User: The target is the E3 ubiquitin-protein ligase RBBP6: GPLGSEDDPIPDELLCLICKDIMTDAVVIPCCGNSYCDECIRTALLESDEHTCPTCHQNDVSPDALIANKFLRQAVNNFKNETGYTKRLRKQ

The starting design is an 87-residue minibinder: NPPPSDEELRRLQRKLSFLERLLRLLERVLRNDFDFYAYDGQGGQQSEERRRQQRQVRRFYRRQQRSLRRRIRRLRRRIRRLRRRRR

Folding the sequences together gives this model.
Amino acid sequence: GPLGSEDDPIPDELLCLICKDIMTDAVVIPCCGNSYCDECIRTALLESDEHTCPTCHQNDVSPDALIANKFLRQAVNNFKNETGYTKRLRKQ
Amino acid sequence: NPPPSDEELRRLQRKLSFLERLLRLLERVLRNDFDFYAYDGQGGQQSEERRRQQRQVRRFYRRQQRSLRRRIRRLRRRIRRLRRRRR
């Protein structure tokens, strides 16, 4: 698991590895099937010279090919509703 | 305060409950989002790119489903072993 042993951290399944926080508007990248926040992966692709996926390193991945991840968007909503998570101060 | 090993068991139980709810949600999404031909006024002659993209999305969700199932089984086994060791 994650480093937060005293509190319940954000579950790994809901964590965006780019921003290290809960996913916002989760999308699936078609080259490898990983998910990220829409804004995070869109920014990473556009700032890369070759539009490179940060995980599998495939080039020429268009932001227009990103697919909404309805499953993770609902999972994030459920988590927020059950735990009250909106702004965790920091993992301690 | 509970002992550290009791707290770890509690954390594992919470994780198991979360993964089980996540799997049920994924299974609902799979049922609802993959019957395009029941609603498609365009008939079955969608572009090859759209069909390929739909197959990719379905594959990704099924891959996640298999991964969750494996993790749940492993976590259940780990919890049982820890409970036996604690008497």

How does it sit on the target?

Expert: Two binder helices form the interface. All structures and outcomes here are computed, not measured. On the first helix, Phe18 rests against target Pro11, Glu13 and Leu14, while Leu22, Leu25, Leu26 and Val29 gather around target Phe71. The second helix adds Tyr61 to that cluster and reaches target Cys32, Gly33 and Ile67. Salt bridges flank these contacts.

User: What happens with tyrosine in place of both Leu22 and Asp33, and phenylalanine in place of Tyr61?

Expert: Leu22 touches target Glu13 and Phe71, and Asp33 pairs with target Lys70. Tyr61 meets target Asn69 and Phe71 and hydrogen-bonds to the target's Lys70 backbone. Predicted affinity falls sharply from the start, and no reliable pose emerges. Crowding or lost polar bonds could be responsible, but the mutations cannot be judged separately.

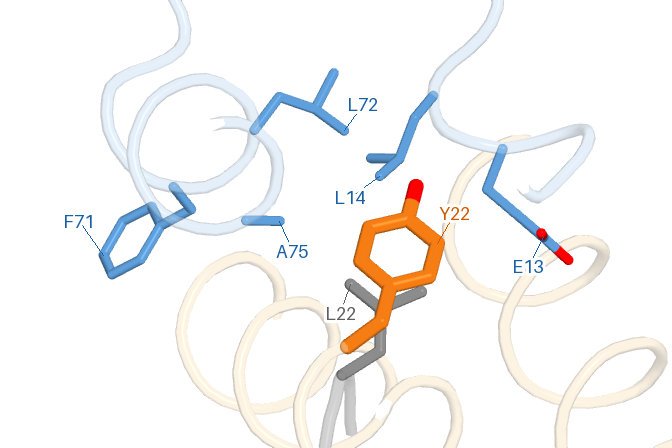
Tyrosine (orange) in place of Leu22 (gray), with target residues including Glu13 and Phe71 in blue. Each close-up shows one of several predicted models, with close polar atoms joined by dashes; a bond that most other predictions lack is treated as absent in the text.

User: What about leucine in place of Arg11, tryptophan in place of Phe18 and tyrosine in place of Arg71?

Expert: Arg11 hydrogen-bonds to the target's Ser5 backbone, Phe18 covers the patch around target Pro11, and binder Arg71 pairs with target Glu13. This variant scores far below the start. Its placement is uncertain, so contacts cannot explain why.

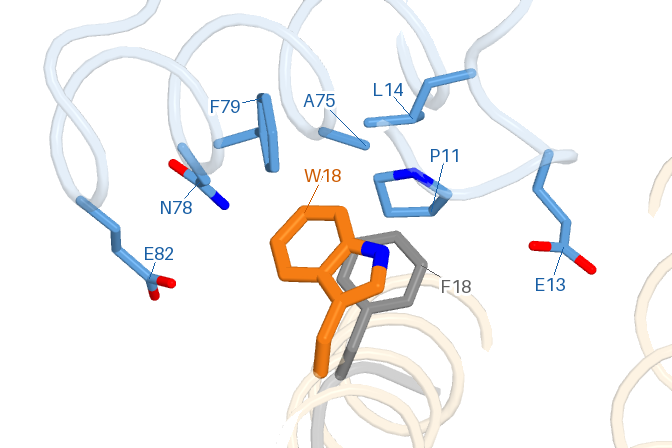
Tryptophan in place of Phe18, with target Pro11, Glu13 and Leu14.

User: And asparagine in place of Leu26?

Expert: Leu26 lies against target Phe71. Predicted binding is greatly reduced relative to the start, with no dependable pose. A polar amide is probably a poor partner for that hydrophobic ring.

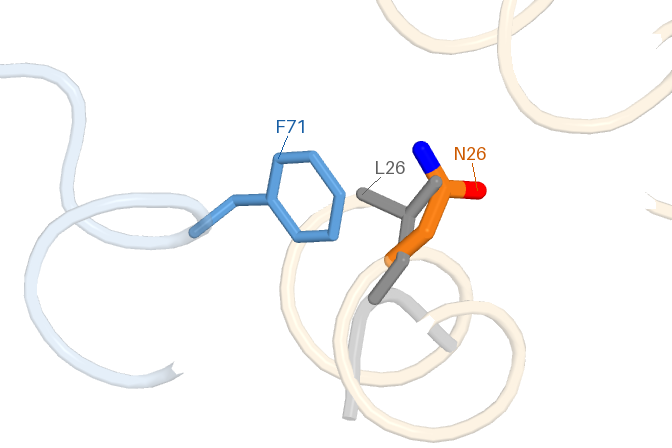
Asparagine in place of Leu26, with target Phe71.

User: How about tyrosine in place of Arg11, tryptophan in place of Leu26 and valine in place of Gln56?

Expert: Arg11 bonds to target Ser5, Leu26 meets target Phe71, and Gln56, on the second helix, grazes target Pro30. The combination is far inferior to the start by the score. The binder shifts, with Tyr11, Trp26 and Val56 meeting target Pro9, Leu72 and Cys32, respectively. Despite other new contacts, Lys15 and Phe18 lose target Glu13, and Leu22 loses target Phe71. Tryptophan's bulk may contribute, though this round does not isolate it.

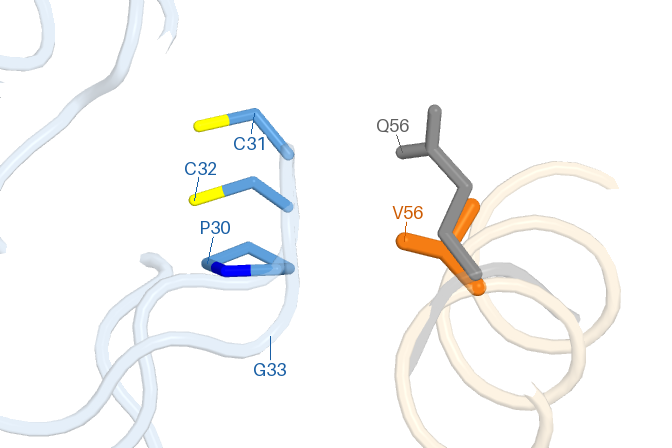
Valine in place of Gln56, with target Pro30 and Cys32 and the old binder laid onto the new pose.

User: What of isoleucine in place of Gln53, methionine in place of Gln56 and tyrosine in place of Arg63?

Expert: Gln53 rests on target Ile67, while Gln56 and Arg63 only brush target Pro30 and Cys32, respectively. Predicted binding is essentially unchanged, so the start is retained. Ile53 keeps target Ile67, Met56 settles against target Pro30, and Tyr63 finds no lasting partner. These positions seem tolerant.

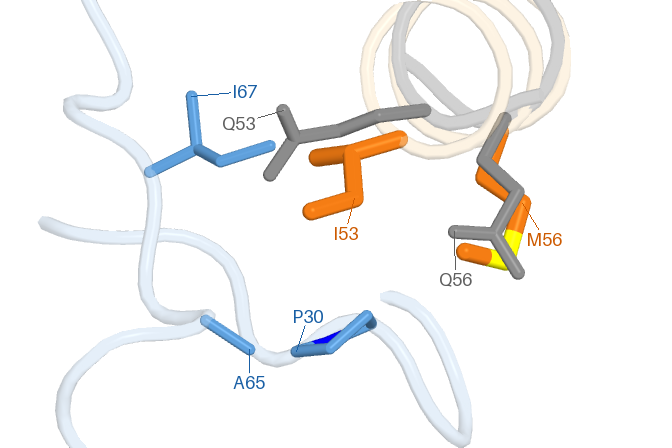
Isoleucine in place of Gln53 and methionine in place of Gln56, with target Pro30 and Ile67.

User: And arginine in place of Leu25?

Expert: Leu25 nestles against Phe71, Gln74 and Ala75 on a target helix. Predicted affinity falls far below that of the start. Arg25 keeps those neighbors and adds target Asn78, so the contacts alone do not explain the loss. Partly burying a charge may be costly.

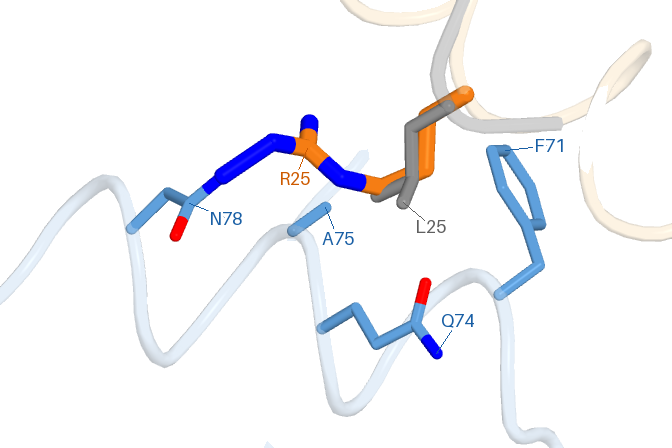
Arginine in place of Leu25, with target Phe71, Gln74, Ala75 and Asn78.

User: What about serine in place of Arg11, glutamine in place of Lys15 and histidine in place of Phe18?

Expert: Arg11 bonds to target Ser5, Lys15 pairs with target Glu13, and Phe18 covers target Pro11, Glu13 and Leu14. The set is predicted to be very harmful to the starting design. Ser11 and Gln15 make no steady contact, and His18 touches target Pro11 and Phe79. Lost polar bonds and a less hydrophobic ring may both matter.

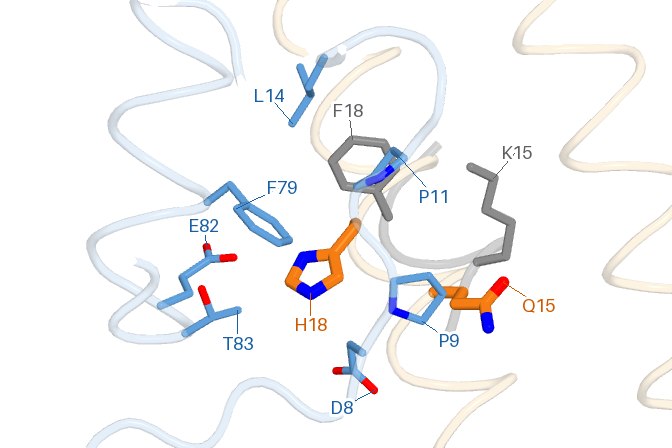
Histidine in place of Phe18 and glutamine in place of Lys15, with target Pro11, Leu14 and Phe79.

User: How does tyrosine in place of Leu25 fare?

Expert: This replaces the leucine against target Phe71, Gln74 and Ala75. It scores far below the start and cannot be placed reliably. Together with the arginine result, this suggests that the site prefers a compact, nonpolar side chain.

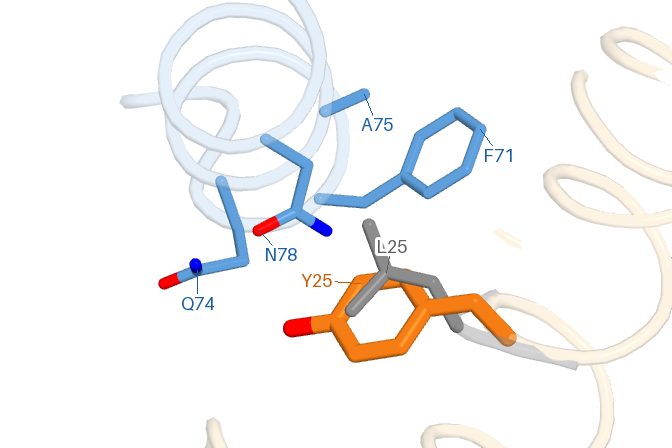
Tyrosine in place of Leu25, with target Phe71, Gln74 and Ala75.

User: And valine in place of Leu26?

Expert: The leucine's partner is target Phe71. Against the start, predicted affinity falls steeply, and the pose is uncertain. Hydrophobicity alone seems insufficient, perhaps because valine is shorter and less suited to a helix.

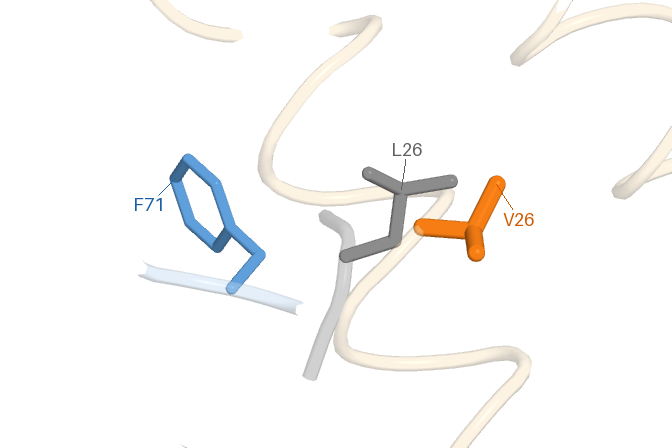
Valine in place of Leu26, with target Phe71.

User: What does lysine in place of Arg71 do?

Expert: Binder Arg71, on the second helix, forms a salt bridge with target Glu13. Predicted binding is improved, making this the best design so far, and the mutation is carried forward. Lys71 makes the same bridge, so the contacts leave the gain unexplained.

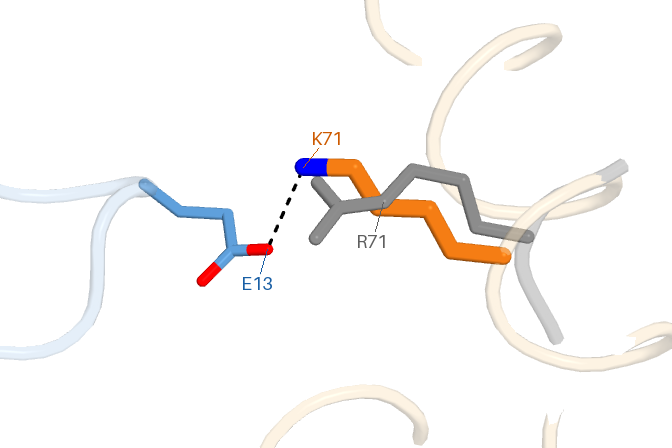
Lysine in place of Arg71, with target Glu13.

User: On that design, what about aspartate in place of Gln56?

Expert: Here Gln56 leans on target Ile67. The mutation is predicted to be harmless but offers no clear gain and is not kept. Asp56 has no stable partner, suggesting that the glutamine's contact adds little.

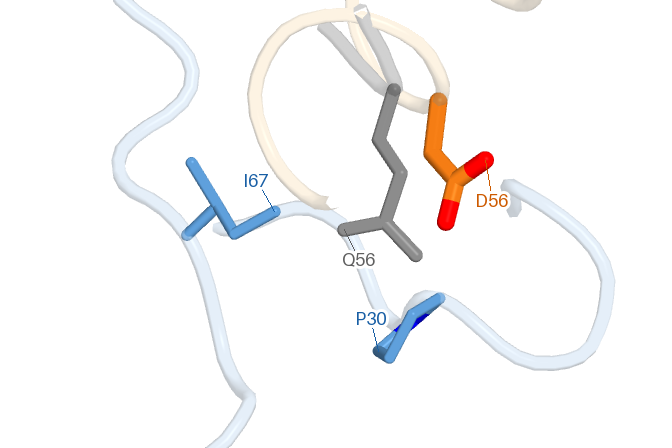
Aspartate in place of Gln56, with target Pro30 and Ile67.

User: And asparagine in place of Leu26, now alongside Lys71?

Expert: Leu26 still touches target Phe71. The variant scores far below the best design so far. Asn26 reaches the same ring, while Tyr61 gains packing with target Asn69 and Gln53 loses target Ile67. Touching the ring apparently cannot substitute for leucine's shape and nonpolar surface.

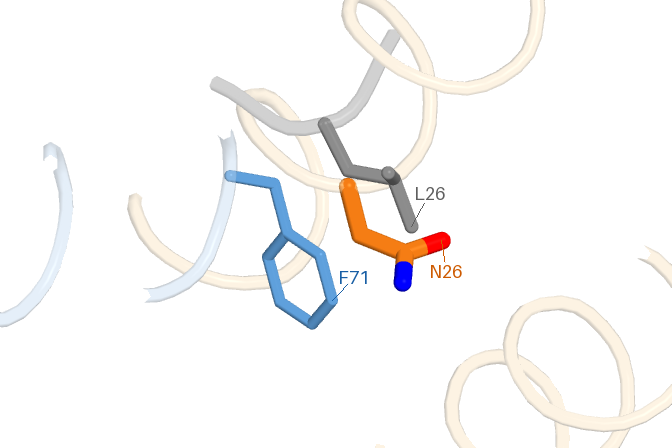
Asparagine in place of Leu26, with target Phe71.

User: What happens with asparagine in place of Leu19, proline in place of Leu26 and arginine in place of Gln56?

Expert: The old residues contact target Glu13, Phe71 and Ile67, respectively. Predicted binding is greatly reduced from the best design so far, with no trustworthy pose. Proline may disrupt the first helix, although the other mutations could contribute.

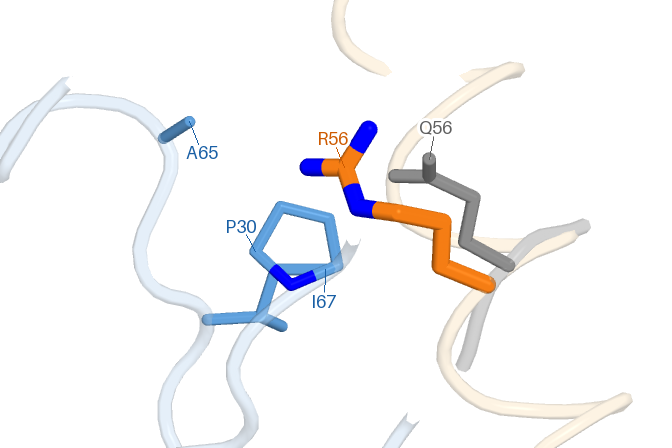
Arginine in place of Gln56, with target Pro30 and Ile67 and the variant laid onto the earlier design's pose.

User: What about tyrosine in place of Arg63 alone?

Expert: In the best design so far, Arg63 hydrogen-bonds to the target's Cys32 backbone. The variant scores about level and is not kept. Tyr63 makes no persistent contact, so that bond appears dispensable.

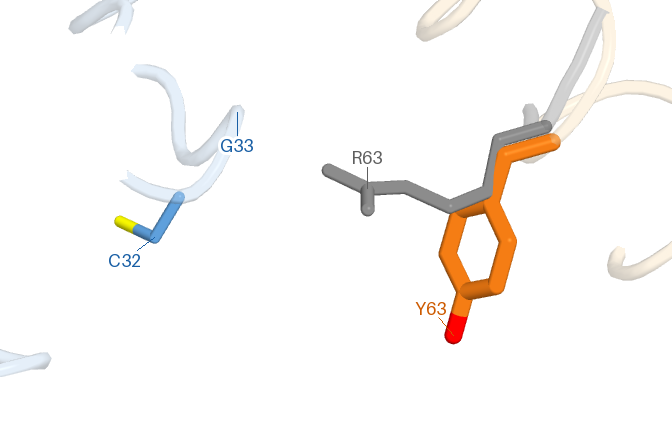
Tyrosine in place of Arg63, with target Cys32 and Gly33.

User: And isoleucine in place of Gln56, glutamate in place of Ser67 and tyrosine in place of Leu68?

Expert: Gln56 meets target Ile67, Ser67 has no steady partner, and Leu68 only skims target Glu13 and Phe71. Predicted affinity rises over the best design so far, and all three are carried forward. Ile56 keeps target Ile67, Glu67 stays free of the target, and Tyr68 packs against target Glu13 and Phe71. The larger ring plausibly fills out the central cluster, but no single mutation can be credited.

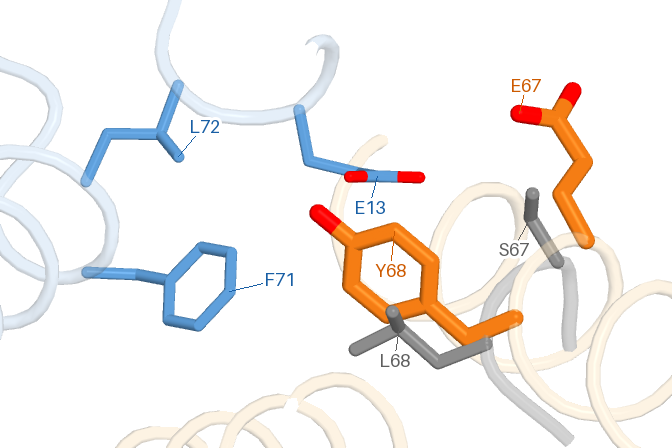
Tyrosine in place of Leu68 and glutamate in place of Ser67, with target Glu13, Phe71 and Leu72.

User: How about isoleucine in place of both Lys15 and Phe18, and leucine in place of Phe60?

Expert: Lys15 pairs with target Glu13, Phe18 covers the target's Pro11 patch, and Phe60 spans target Val28, Pro30, Cys32 and Gly33. By the score, this is far inferior to the best design so far. Ile15 meets target Pro9, Ile18 meets target Pro11 and Phe79, and Leu60 retains only target Gly33. The binder shifts, gaining some contacts, but Ile56 leaves target Ile67 and Tyr61 loses its bonds to the target backbone. The missing charge and rings may together unseat it.

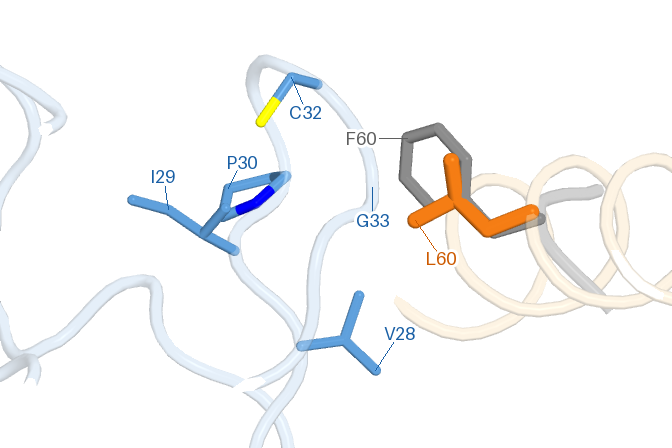
Leucine in place of Phe60, with target Val28, Pro30, Cys32 and Gly33.

User: Which design is best overall, and what does this target want?

Expert: The design carrying Ile56, Glu67, Tyr68 and Lys71 scores far above the start and has a confidently predicted interface: NPPPSDEELRRLQRKLSFLERLLRLLERVLRNDFDFYAYDGQGGQQSEERRRQQRIVRRFYRRQQREYRRKIRRLRRRIRRLRRRRR

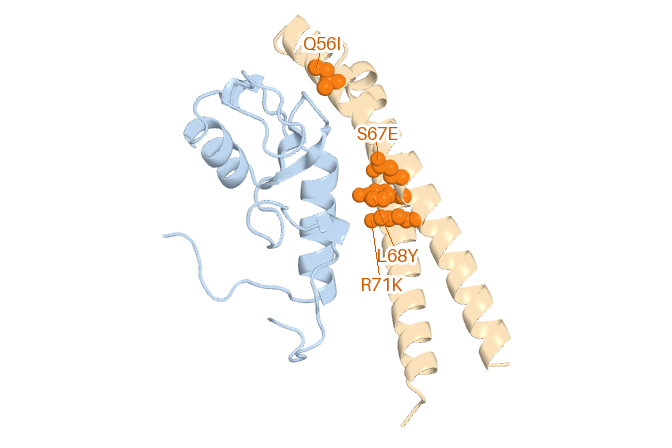
The final complex, with the target pale blue, the binder pale orange and the side chains that differ from the start as orange spheres.

The predictions favor a snug hydrophobic cluster around target Phe71. Leucine at binder positions 25 and 26 has the clearest support, with Leu22, Val29, Tyr61 and Tyr68 completing the cluster and Tyr61 also bonding to the target backbone. They also favor positive charges at binder positions 15 and 71, facing target Glu13, and phenylalanine at 18 and 60, though that evidence comes mostly from combined mutations. Binder positions 53, 56 and 63 are more permissive. The predictions argue against charged or bulky residues at 25, polar or shorter ones at 26, and combinations that strip away the flanking rings and salt bridges.